Designing a minibinder for a bacterial CENP-V/GFA domain-containing protein

The target is a bacterial CENP-V/GFA domain-containing protein, or one domain of it.

Target sequence: MADDRAVQEGGCRCGQVRFRVRGAPIITMACHCTGCQRMTASAFSLSALYPSERFEVVQGAPVIGGLHGPTRHFFCPHCMSWLFTRPEGLDGFVNVRATMFDDARGFTPFIETYTSEALPWAKTPAVHSFEKFPPMERYAQLVDDFARGLT

Starting binder: GDDDDDDEDDEDEEELLEELRRLMRKFHRDLEELRDEKKKAKKKGDNKEVKKIERKLRIYAAAAIALMFAMSSDYSLKEMVEVYKQALKMAKQQ

Modelled complex:
Amino acid sequence: MADDRAVQEGGCRCGQVRFRVRGAPIITMACHCTGCQRMTASAFSLSALYPSERFEVVQGAPVIGGLHGPTRHFFCPHCMSWLFTRPEGLDGFVNVRATMFDDARGFTPFIETYTSEALPWAKTPAVHSFEKFPPMERYAQLVDDFARGLT
Amino acid sequence: GDDDDDDEDDEDEEELLEELRRLMRKFHRDLEELRDEKKKAKKKGDNKEVKKIERKLRIYAAAAIALMFAMSSDYSLKEMVEVYKQALKMAKQQ
Repeated sequence: MADDRAVQEGGCRCGQVRFRVRGAPIITMACHCTGCQRMTASAFSLSALYPSERFEVVQGAPVIGGLHGPTRHFFCPHCMSWLFTRPEGLDGFVNVRATMFDDARGFTPFIETYTSEALPWAKTPAVHSFEKFPPMERYAQLVDDFARGLT
Repeated sequence: GDDDDDDEDDEDEEELLEELRRLMRKFHRDLEELRDEKKKAKKKGDNKEVKKIERKLRIYAAAAIALMFAMSSDYSLKEMVEVYKQALKMAKQQ
């Protein structure tokens, strides 16, 4: 709606890798799993999901880390910032690490997952909380609810 | 004891990875086939078939979002396999 033309930029800590997105994310998420804790050295990973056609790397060349299984996590090769994830076989989407945006203040998590592994003090304002992950049939409605909240 | 216990764990992981990649290829092929079927239905002017295919494509889009979340977090290979199986099942139910 109002933000389809908005451009948001971001990049790694050292500035070598830069990216750009257009429009609002499909949905935002905080994942508390221990893997995300280790990848971020923090309490959770905050991410924003976008269609691939609205995302581009505009400077530098990120590298793949985390080669276990088909998950492809992309990092800056110099400063090792975790920038985004593009799983094998799901080329239509990109999951961007929200704190890599130049202005991350608007990326409030809408859902949170793996609260069963959360640090007990790490609270978020997420509207929906799941001990592991949402049941598959919930995702279409969650996306619709998120989109309506952007009104 | 039995020294083969560790080898069996490694083989189970490799089997799960192979199954996961097989499911991923099936998901991708099914999606591409629907896109091709939509193109053919549009050329024929079969609007009823186009709408039927578009409903299936929306189910695949929702499944892809669920898969993006699973694969972007610390899901085990077993959990990833289960999520892909659920995604394929949901897509067949129309």

All structures and binding effects described here are inferred by computation, not measured.

Problem: A candidate binder has asparagine in place of Ala64 and tryptophan in place of Phe69, both on helix 2. The alanine touches target Phe93; the phenylalanine meets target Ile27, Met29 and Leu49. How does it compare with the start?

Solution: It is a poorer predicted binder, so the starting design remains the current lead. Asn64 keeps its neighbor, but Trp69 loses target Leu49. Polarity at 64 or bulk at 69 may suit this nonpolar surface badly.

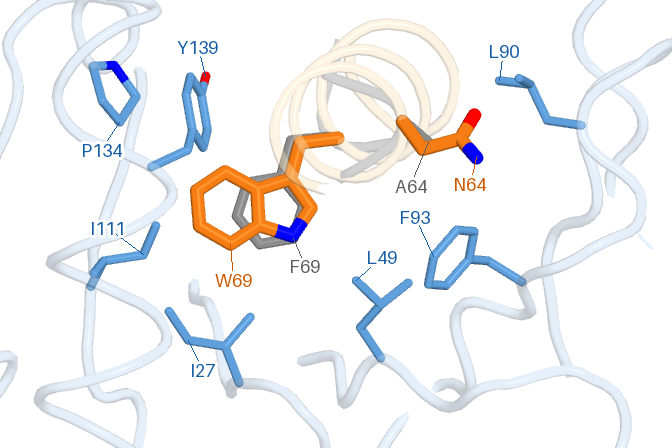
Tryptophan in place of Phe69 and asparagine in place of Ala64 near target Ile27, Leu49 and Phe93, with old side chains gray, new ones orange and target residues blue. Here and below, any dashes link polar atoms that lie close in one sampled model; a bond that most other predictions lack is treated as absent in the text.

Problem: Glutamine goes in place of Met24 on helix 1, and glutamate in place of Ser72 on helix 2. The methionine rests against target Pro70 and Glu88, while the serine hydrogen-bonds to target Asn95. What follows?

Solution: The modelled interaction gets stronger, and both swaps enter the current lead. Gln24 hydrogen-bonds to the backbone of target Glu88. Glu72 keeps the Asn95 bond and adds a salt bridge to target Arg97. Either new polar link could explain the gain.

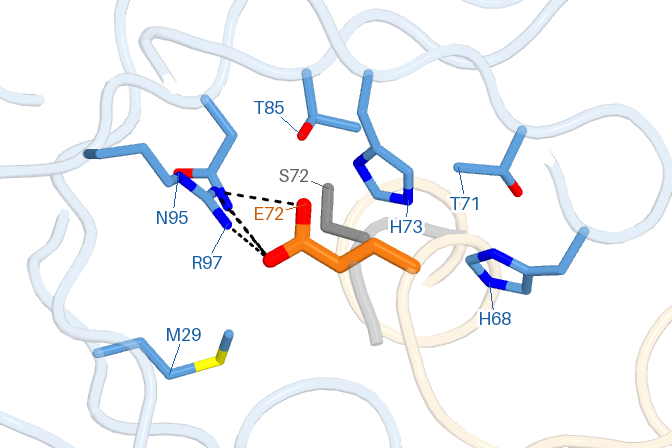
Glutamate in place of Ser72, near target Thr71, Asn95 and Arg97.

Problem: Helix 2 takes valine in place of Ile65, phenylalanine in place of Met71 and valine in place of Glu72. Ile65 touches target Leu49, Phe93 and Tyr139; Met71 meets target Pro87 and makes backbone hydrogen bonds to His68 and Thr71; Glu72 engages target Asn95 and Arg97. What is the effect?

Solution: The swaps are predicted to destabilize the complex greatly and are dropped. Val65 retains only target Tyr139, Phe71 lies against target Pro70 and Pro87, and Val72 just grazes target His68. Lost polar links and thinner packing probably both matter.

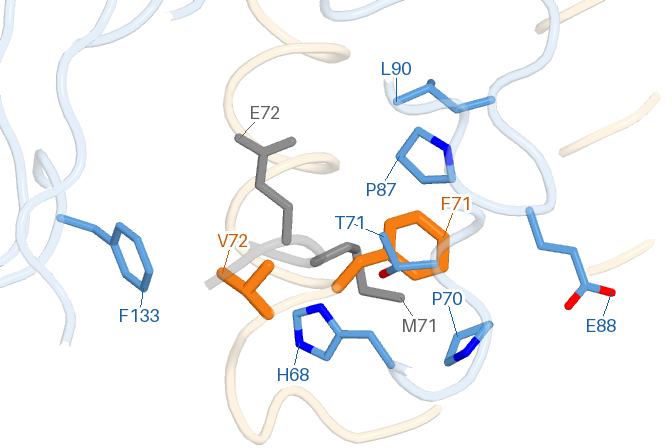
Phenylalanine in place of Met71 and valine in place of Glu72, near target His68, Pro70 and Pro87.

Problem: Consider threonine in place of Arg21 on helix 1, with glutamate in place of Asp74 and glycine in place of Tyr75 in a loop. Arg21 forms a salt bridge with target Glu88, Asp74 hydrogen-bonds to target Thr34 and Gly35, and Tyr75 contacts target Tyr114 and Phe133. How does this candidate fare?

Solution: It is a far poorer predicted binder, and the current lead stands. Thr21 has no lasting contact, Glu74 holds only target Gly35, and Gly75 scarcely reaches target Tyr114. Losing the salt bridge and aromatic packing together is a plausible cause.

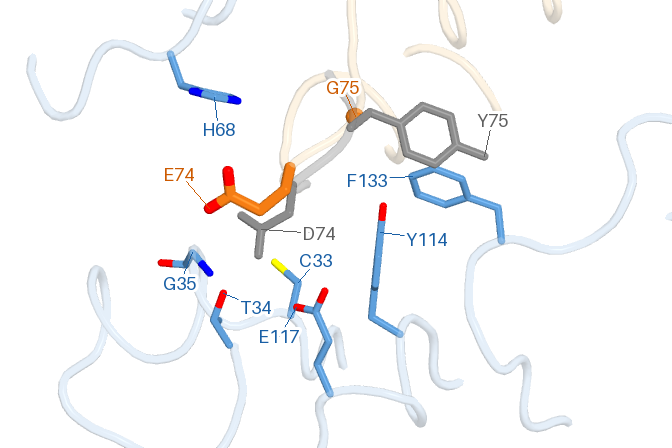
Glutamate in place of Asp74 and glycine in place of Tyr75, near target Gly35, Tyr114 and Phe133.

Problem: A candidate carries histidine in place of Leu31 on helix 1, glutamine in place of Met71, and tryptophan in place of Val83 on helix 3. Leu31 has no stable contact, Met71 meets target His68, Thr71 and Pro87, and Val83 brushes target Met136. What happens?

Solution: This is a better predicted binder and becomes the current lead, with all three swaps. In a shifted pose, His31 reaches target Phe93 and Trp83 covers target Pro135, Met136 and Tyr139. Gln71 lies along target Pro70 and Pro87 while hydrogen-bonding to Thr71 and the Glu88 backbone. Its amide seems suited to these target loops, though no swap can be credited alone.

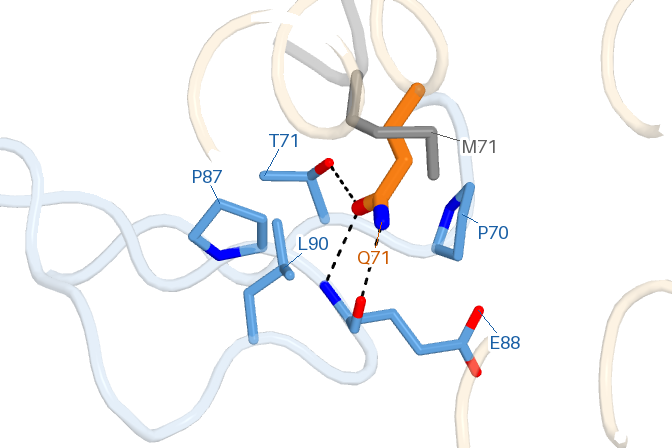
Glutamine in place of Met71, near target Thr71, Pro87 and Glu88.

Problem: Serine goes in place of Met68 on helix 2, and asparagine in place of Tyr75. The methionine sits among target Met29, Leu49, Pro87 and Asn95; the tyrosine now has no steady partner. How does the complex respond?

Solution: The modelled interaction gets weaker, and neither swap is kept. The pose shifts, with Ser68 touching only target Pro87. Asn75 gains a hydrogen bond to target Thr71, apparently too little to offset the missing methionine packing.

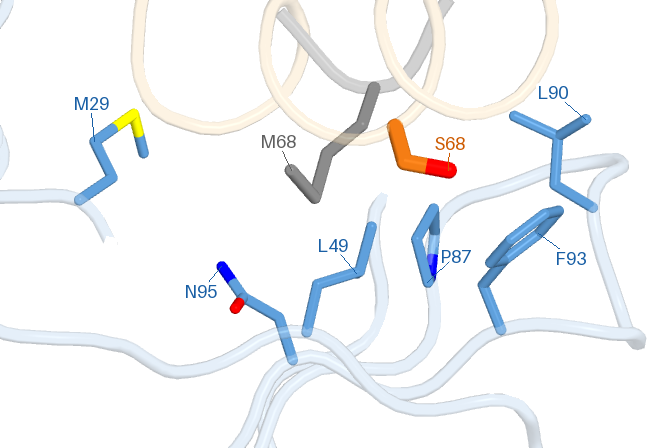
Serine in place of Met68, near target Met29, Leu49 and Pro87.

Problem: What about serine in place of Met68, valine in place of Phe69 and serine in place of Glu72? Met68 fills the site just described, Phe69 now spans target Met29, Ile111, Thr113, Phe133, Pro134 and Tyr139, and Glu72 hydrogen-bonds to target Thr71.

Solution: The result is a poorer predicted binder, which is set aside. Ser68 keeps only target Pro87, Val69 only target Phe133, and Ser72 nothing lasting. The shorter side chains probably leave the interface underfilled.

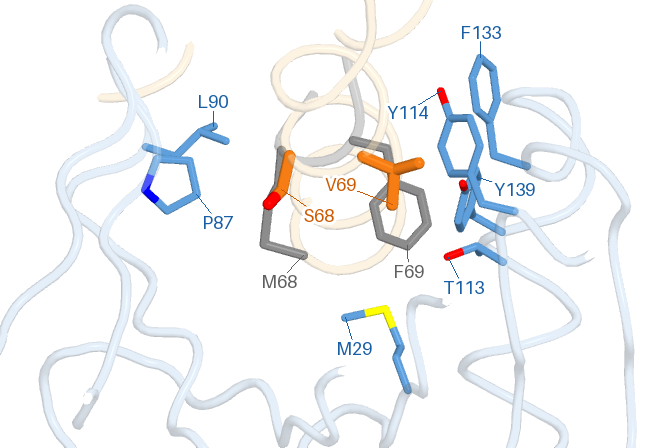
Valine in place of Phe69 and serine in place of Met68, near target Met29, Pro87 and Phe133.

Problem: Methionine goes in place of His31, which touches target Phe93, and phenylalanine in place of Met68, which touches target Met29, Leu49, Pro87 and Asn95. What do you expect?

Solution: The modelled interaction gets much weaker, leaving the current lead unchanged. Met31 still meets target Phe93, while Phe68 trades target Met29 for Thr85. The binder shifts and loses contacts with target Ile26 and Val143, perhaps because a rigid ring cannot fit where flexible methionine does.

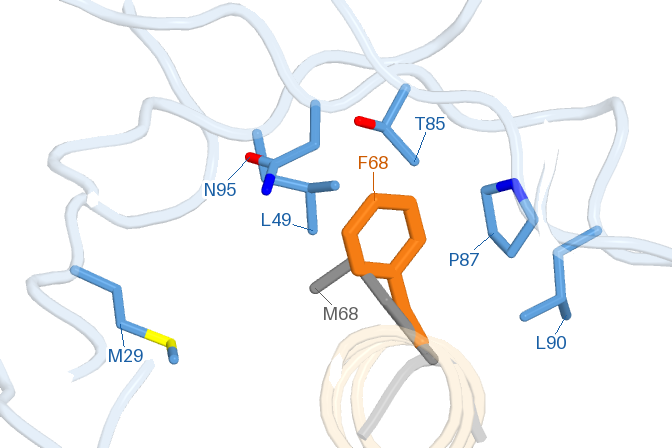
Phenylalanine in place of Met68, near target Met29, Leu49 and Thr85.

Problem: A candidate has leucine in place of Ala62 on helix 2 and valine in place of Ala87 on helix 3. Ala62 faces target Tyr139, Ala140 and Val143, and Ala87 faces target Met136. What do the larger side chains do?

Solution: They are predicted to destabilize the complex severely and are not kept. Val87 stays on target Met136, and Leu62 newly reaches target Ile27, Phe133 and Leu142. However, the pose moves and binder Phe27, Ile65 and Ala66 each lose a contact. Leucine may be wedging apart closely fitted helices.

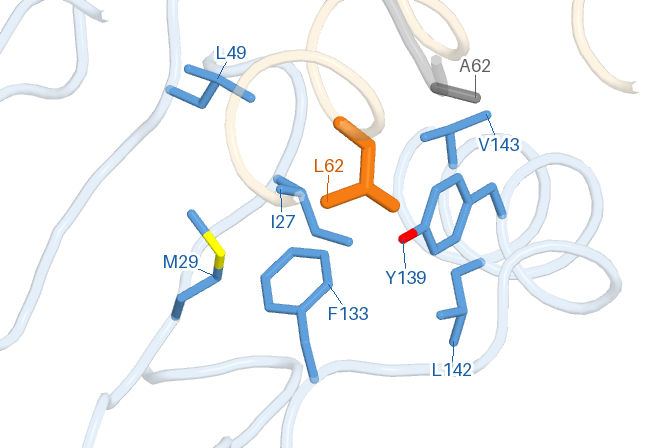
Leucine in place of Ala62, near target Ile27, Tyr139 and Val143.

Problem: Take alanine in place of Lys52 on helix 2, leucine in place of Phe69 and glycine in place of Asp74. Lys52 has no regular partner, Phe69 spans the patch around target Phe133, and Asp74 grazes target Lys132. How does this compare?

Solution: Predicted binding is about the same, and the current lead stays. Ala52 and Gly74 make no lasting contact, while Leu69 retains target Phe133 and Tyr139. Reaching those two rings may be enough at this position.

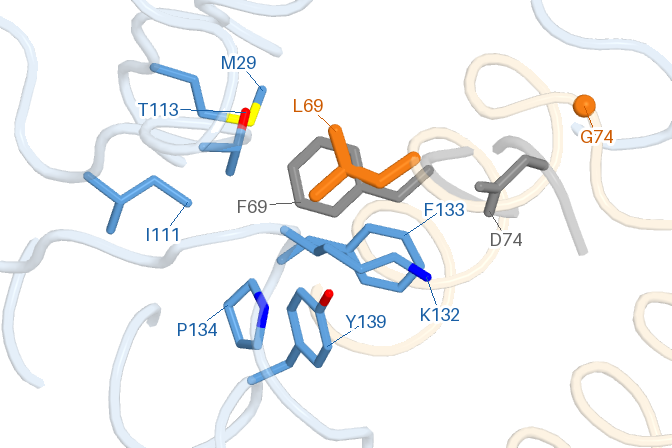
Leucine in place of Phe69 and glycine in place of Asp74, near target Lys132, Phe133 and Tyr139.

Problem: The swaps are valine in place of Ala64, serine in place of Gln71 and, on helix 3, tryptophan in place of Met90. Ala64 touches target Phe93, Gln71 bonds to target Thr71 and Glu88, and Met90 contacts target Met136 and Tyr139. What results?

Solution: A poorer predicted binder results and is discarded. In a shifted pose, Val64 keeps target Phe93 and Trp90 exchanges target Tyr139 for Glu137. Ser71 touches target Pro87 and makes a backbone bond to Thr71 but misses Glu88, so its short reach may contribute.

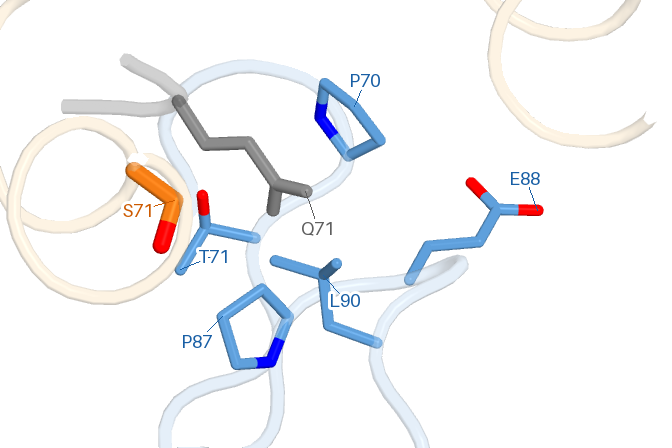
Serine in place of Gln71, near target Thr71, Pro87 and Glu88.

Problem: Tyrosine goes in place of Phe27 on helix 1, and phenylalanine in place of Ala87. Phe27 leans on target Leu90 and Phe93, and Ala87 on target Met136. What is the outcome?

Solution: The modelled interaction is essentially unchanged, and the swaps are not adopted. Both new residues keep the old partners, although some packing elsewhere is lost. These positions seem to have room for larger groups without profiting from them.

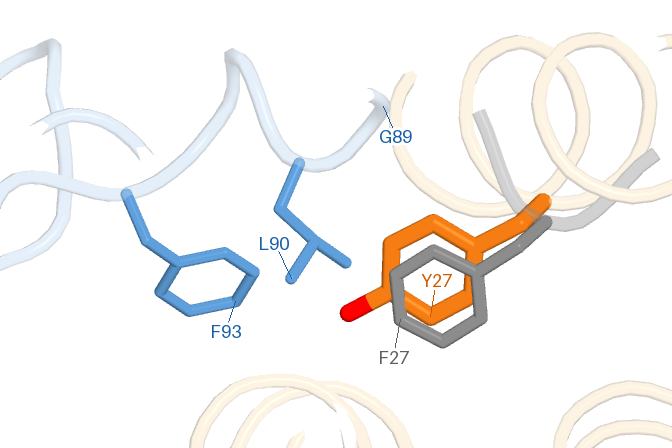
Tyrosine in place of Phe27, near target Gly89, Leu90 and Phe93.

Problem: A candidate has glutamate in place of Ala61 on helix 2 and serine in place of Asp74. Ala61 sits against target Ile26 and Phe93, while Asp74 hardly reaches target Lys132. How does it fare?

Solution: The pair is predicted to destabilize the complex, so the current lead holds. The binder shifts, Ser74 makes a backbone hydrogen bond to target Tyr114, and Glu61 only skims target Phe93. A charge is probably unwelcome on that hydrophobic patch.

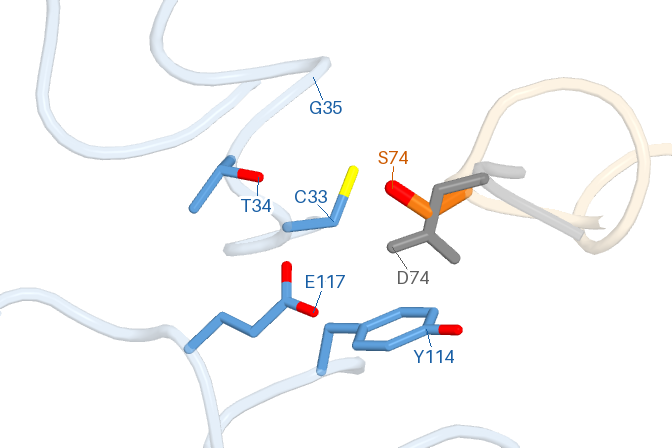
Serine in place of Asp74 near target Thr34, Gly35 and Tyr114, with the old binder laid onto the new pose.

Problem: Isoleucine goes in place of Phe27, and lysine in place of Ile65. Phe27 contacts target Leu90 and Phe93; Ile65 contacts target Ile27, Leu49 and Tyr139. What happens?

Solution: This candidate is a far poorer predicted binder and is dropped. Its placement on the target is too uncertain for new contacts to be described. Burying lysine's charge among nonpolar residues is a likely cause, though losing the ring at 27 may also count.

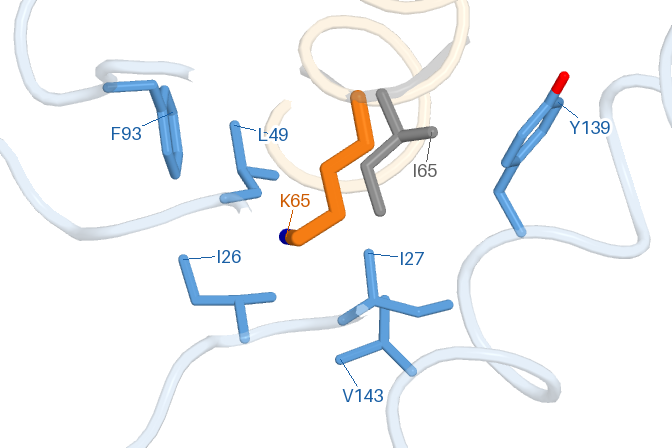
Lysine in place of Ile65, near target Ile27, Leu49 and Tyr139.

Problem: Consider histidine in place of Phe69 and alanine in place of Trp83. Phe69 occupies the patch around target Phe133, and Trp83 covers target Pro135, Met136 and Tyr139. What is the effect?

Solution: Predicted stability hardly moves, and the current lead is retained. His69 touches target Phe133 and Tyr139 and hydrogen-bonds to the latter, while Ala83 merely brushes target Met136. Either the tryptophan matters less than its contacts suggest, or histidine compensates.

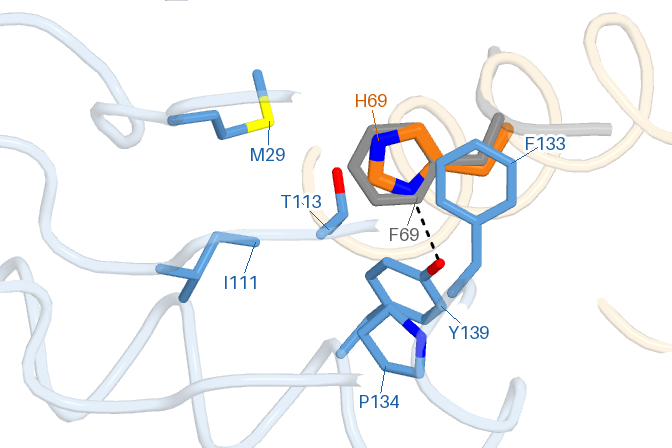
Histidine in place of Phe69, near target Phe133 and Tyr139.

Problem: Helix 2 takes isoleucine in place of Ala62 and phenylalanine in place of Gln71. The alanine faces target Tyr139, Ala140 and Val143; the glutamine bonds to target Thr71 and Glu88. What follows?

Solution: The modelled interaction gets weaker, and both swaps are left behind. The pose shifts and Ile62 loses target Val143. Phe71 meets target Pro70, Pro87 and Leu90, with backbone bonds to His68 and Thr71 but no link to Glu88. Crowding at 62 or the missing amide could be responsible.

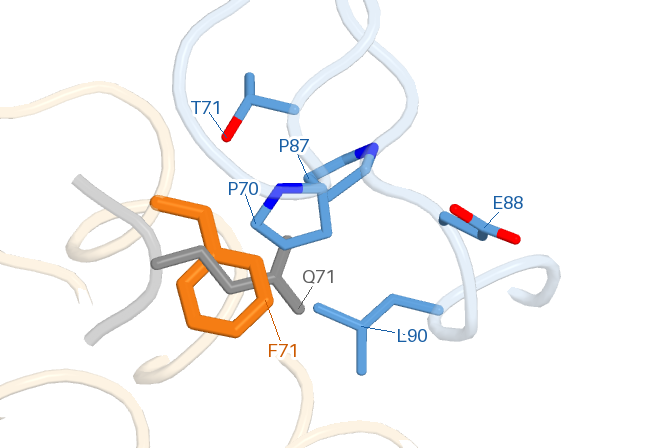
Phenylalanine in place of Gln71, near target Pro70, Pro87 and Leu90.

Problem: A candidate carries lysine in place of Arg21, leucine in place of Met68 and glycine in place of Asp74. Arg21 now lacks a steady partner, Met68 touches target Met29, Leu49, Pro87 and Asn95, and Asp74 grazes target Lys132. How does it compare?

Solution: It is a much poorer predicted binder and is rejected. Lys21 and Gly74 hold no contacts, and Leu68 loses target Met29 and Leu49. Leucine's shorter, branched shape is the likeliest cause, although the contacts do not fully explain so large a drop.

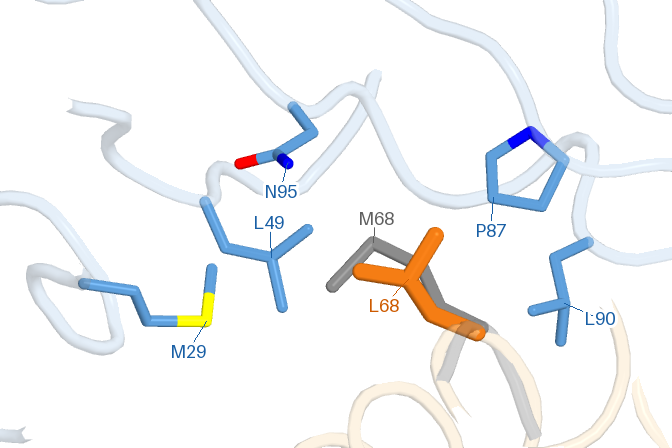
Leucine in place of Met68, near target Met29, Leu49 and Asn95.

The best design overall has glutamine in place of Met24, histidine in place of Leu31, glutamine in place of Met71, glutamate in place of Ser72 and tryptophan in place of Val83. It is a far better predicted binder than the start, with a confidently modelled interface.

Final binder: GDDDDDDEDDEDEEELLEELRRLQRKFHRDHEELRDEKKKAKKKGDNKEVKKIERKLRIYAAAAIALMFAQESDYSLKEMVEWYKQALKMAKQQ

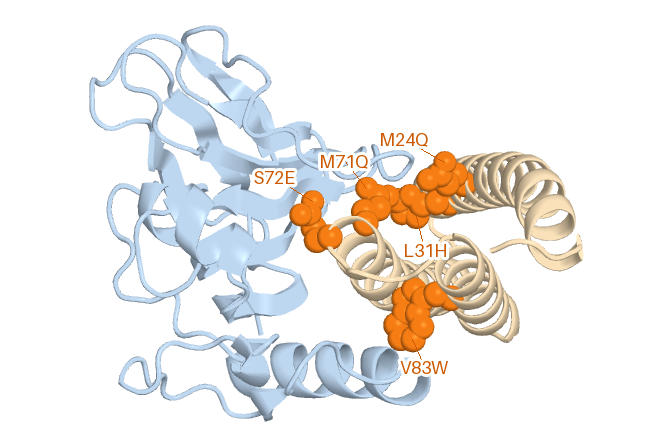
The whole final complex, with the target pale blue, the binder pale orange and side chains that differ from the start as orange spheres.

The predictions favor an interface carried by binder helix 2, although swaps always come in groups and each position's role is inferred. They favor small alanines at 61, 62 and 64, hydrophobic isoleucine at 65, and flexible methionine at 68 reaching target Met29 and Leu49. Position 69 appears to accept phenylalanine, leucine or histidine, each touching target Phe133 and Tyr139. At the helix's end, polar Gln71 and Glu72 supply hydrogen bonds to the target's loops. The flanks seem more tolerant, with binder 27 and 31 beside target Phe93, and binder 83, 87 and 90 around target Met136.

The predictions disfavor charge at binder 61 or 65, bulk at 62, serine, leucine or phenylalanine at 68, and serine or phenylalanine at 71. Extra contacts from one enlarged side chain appear to be worth little when the packing around it is lost.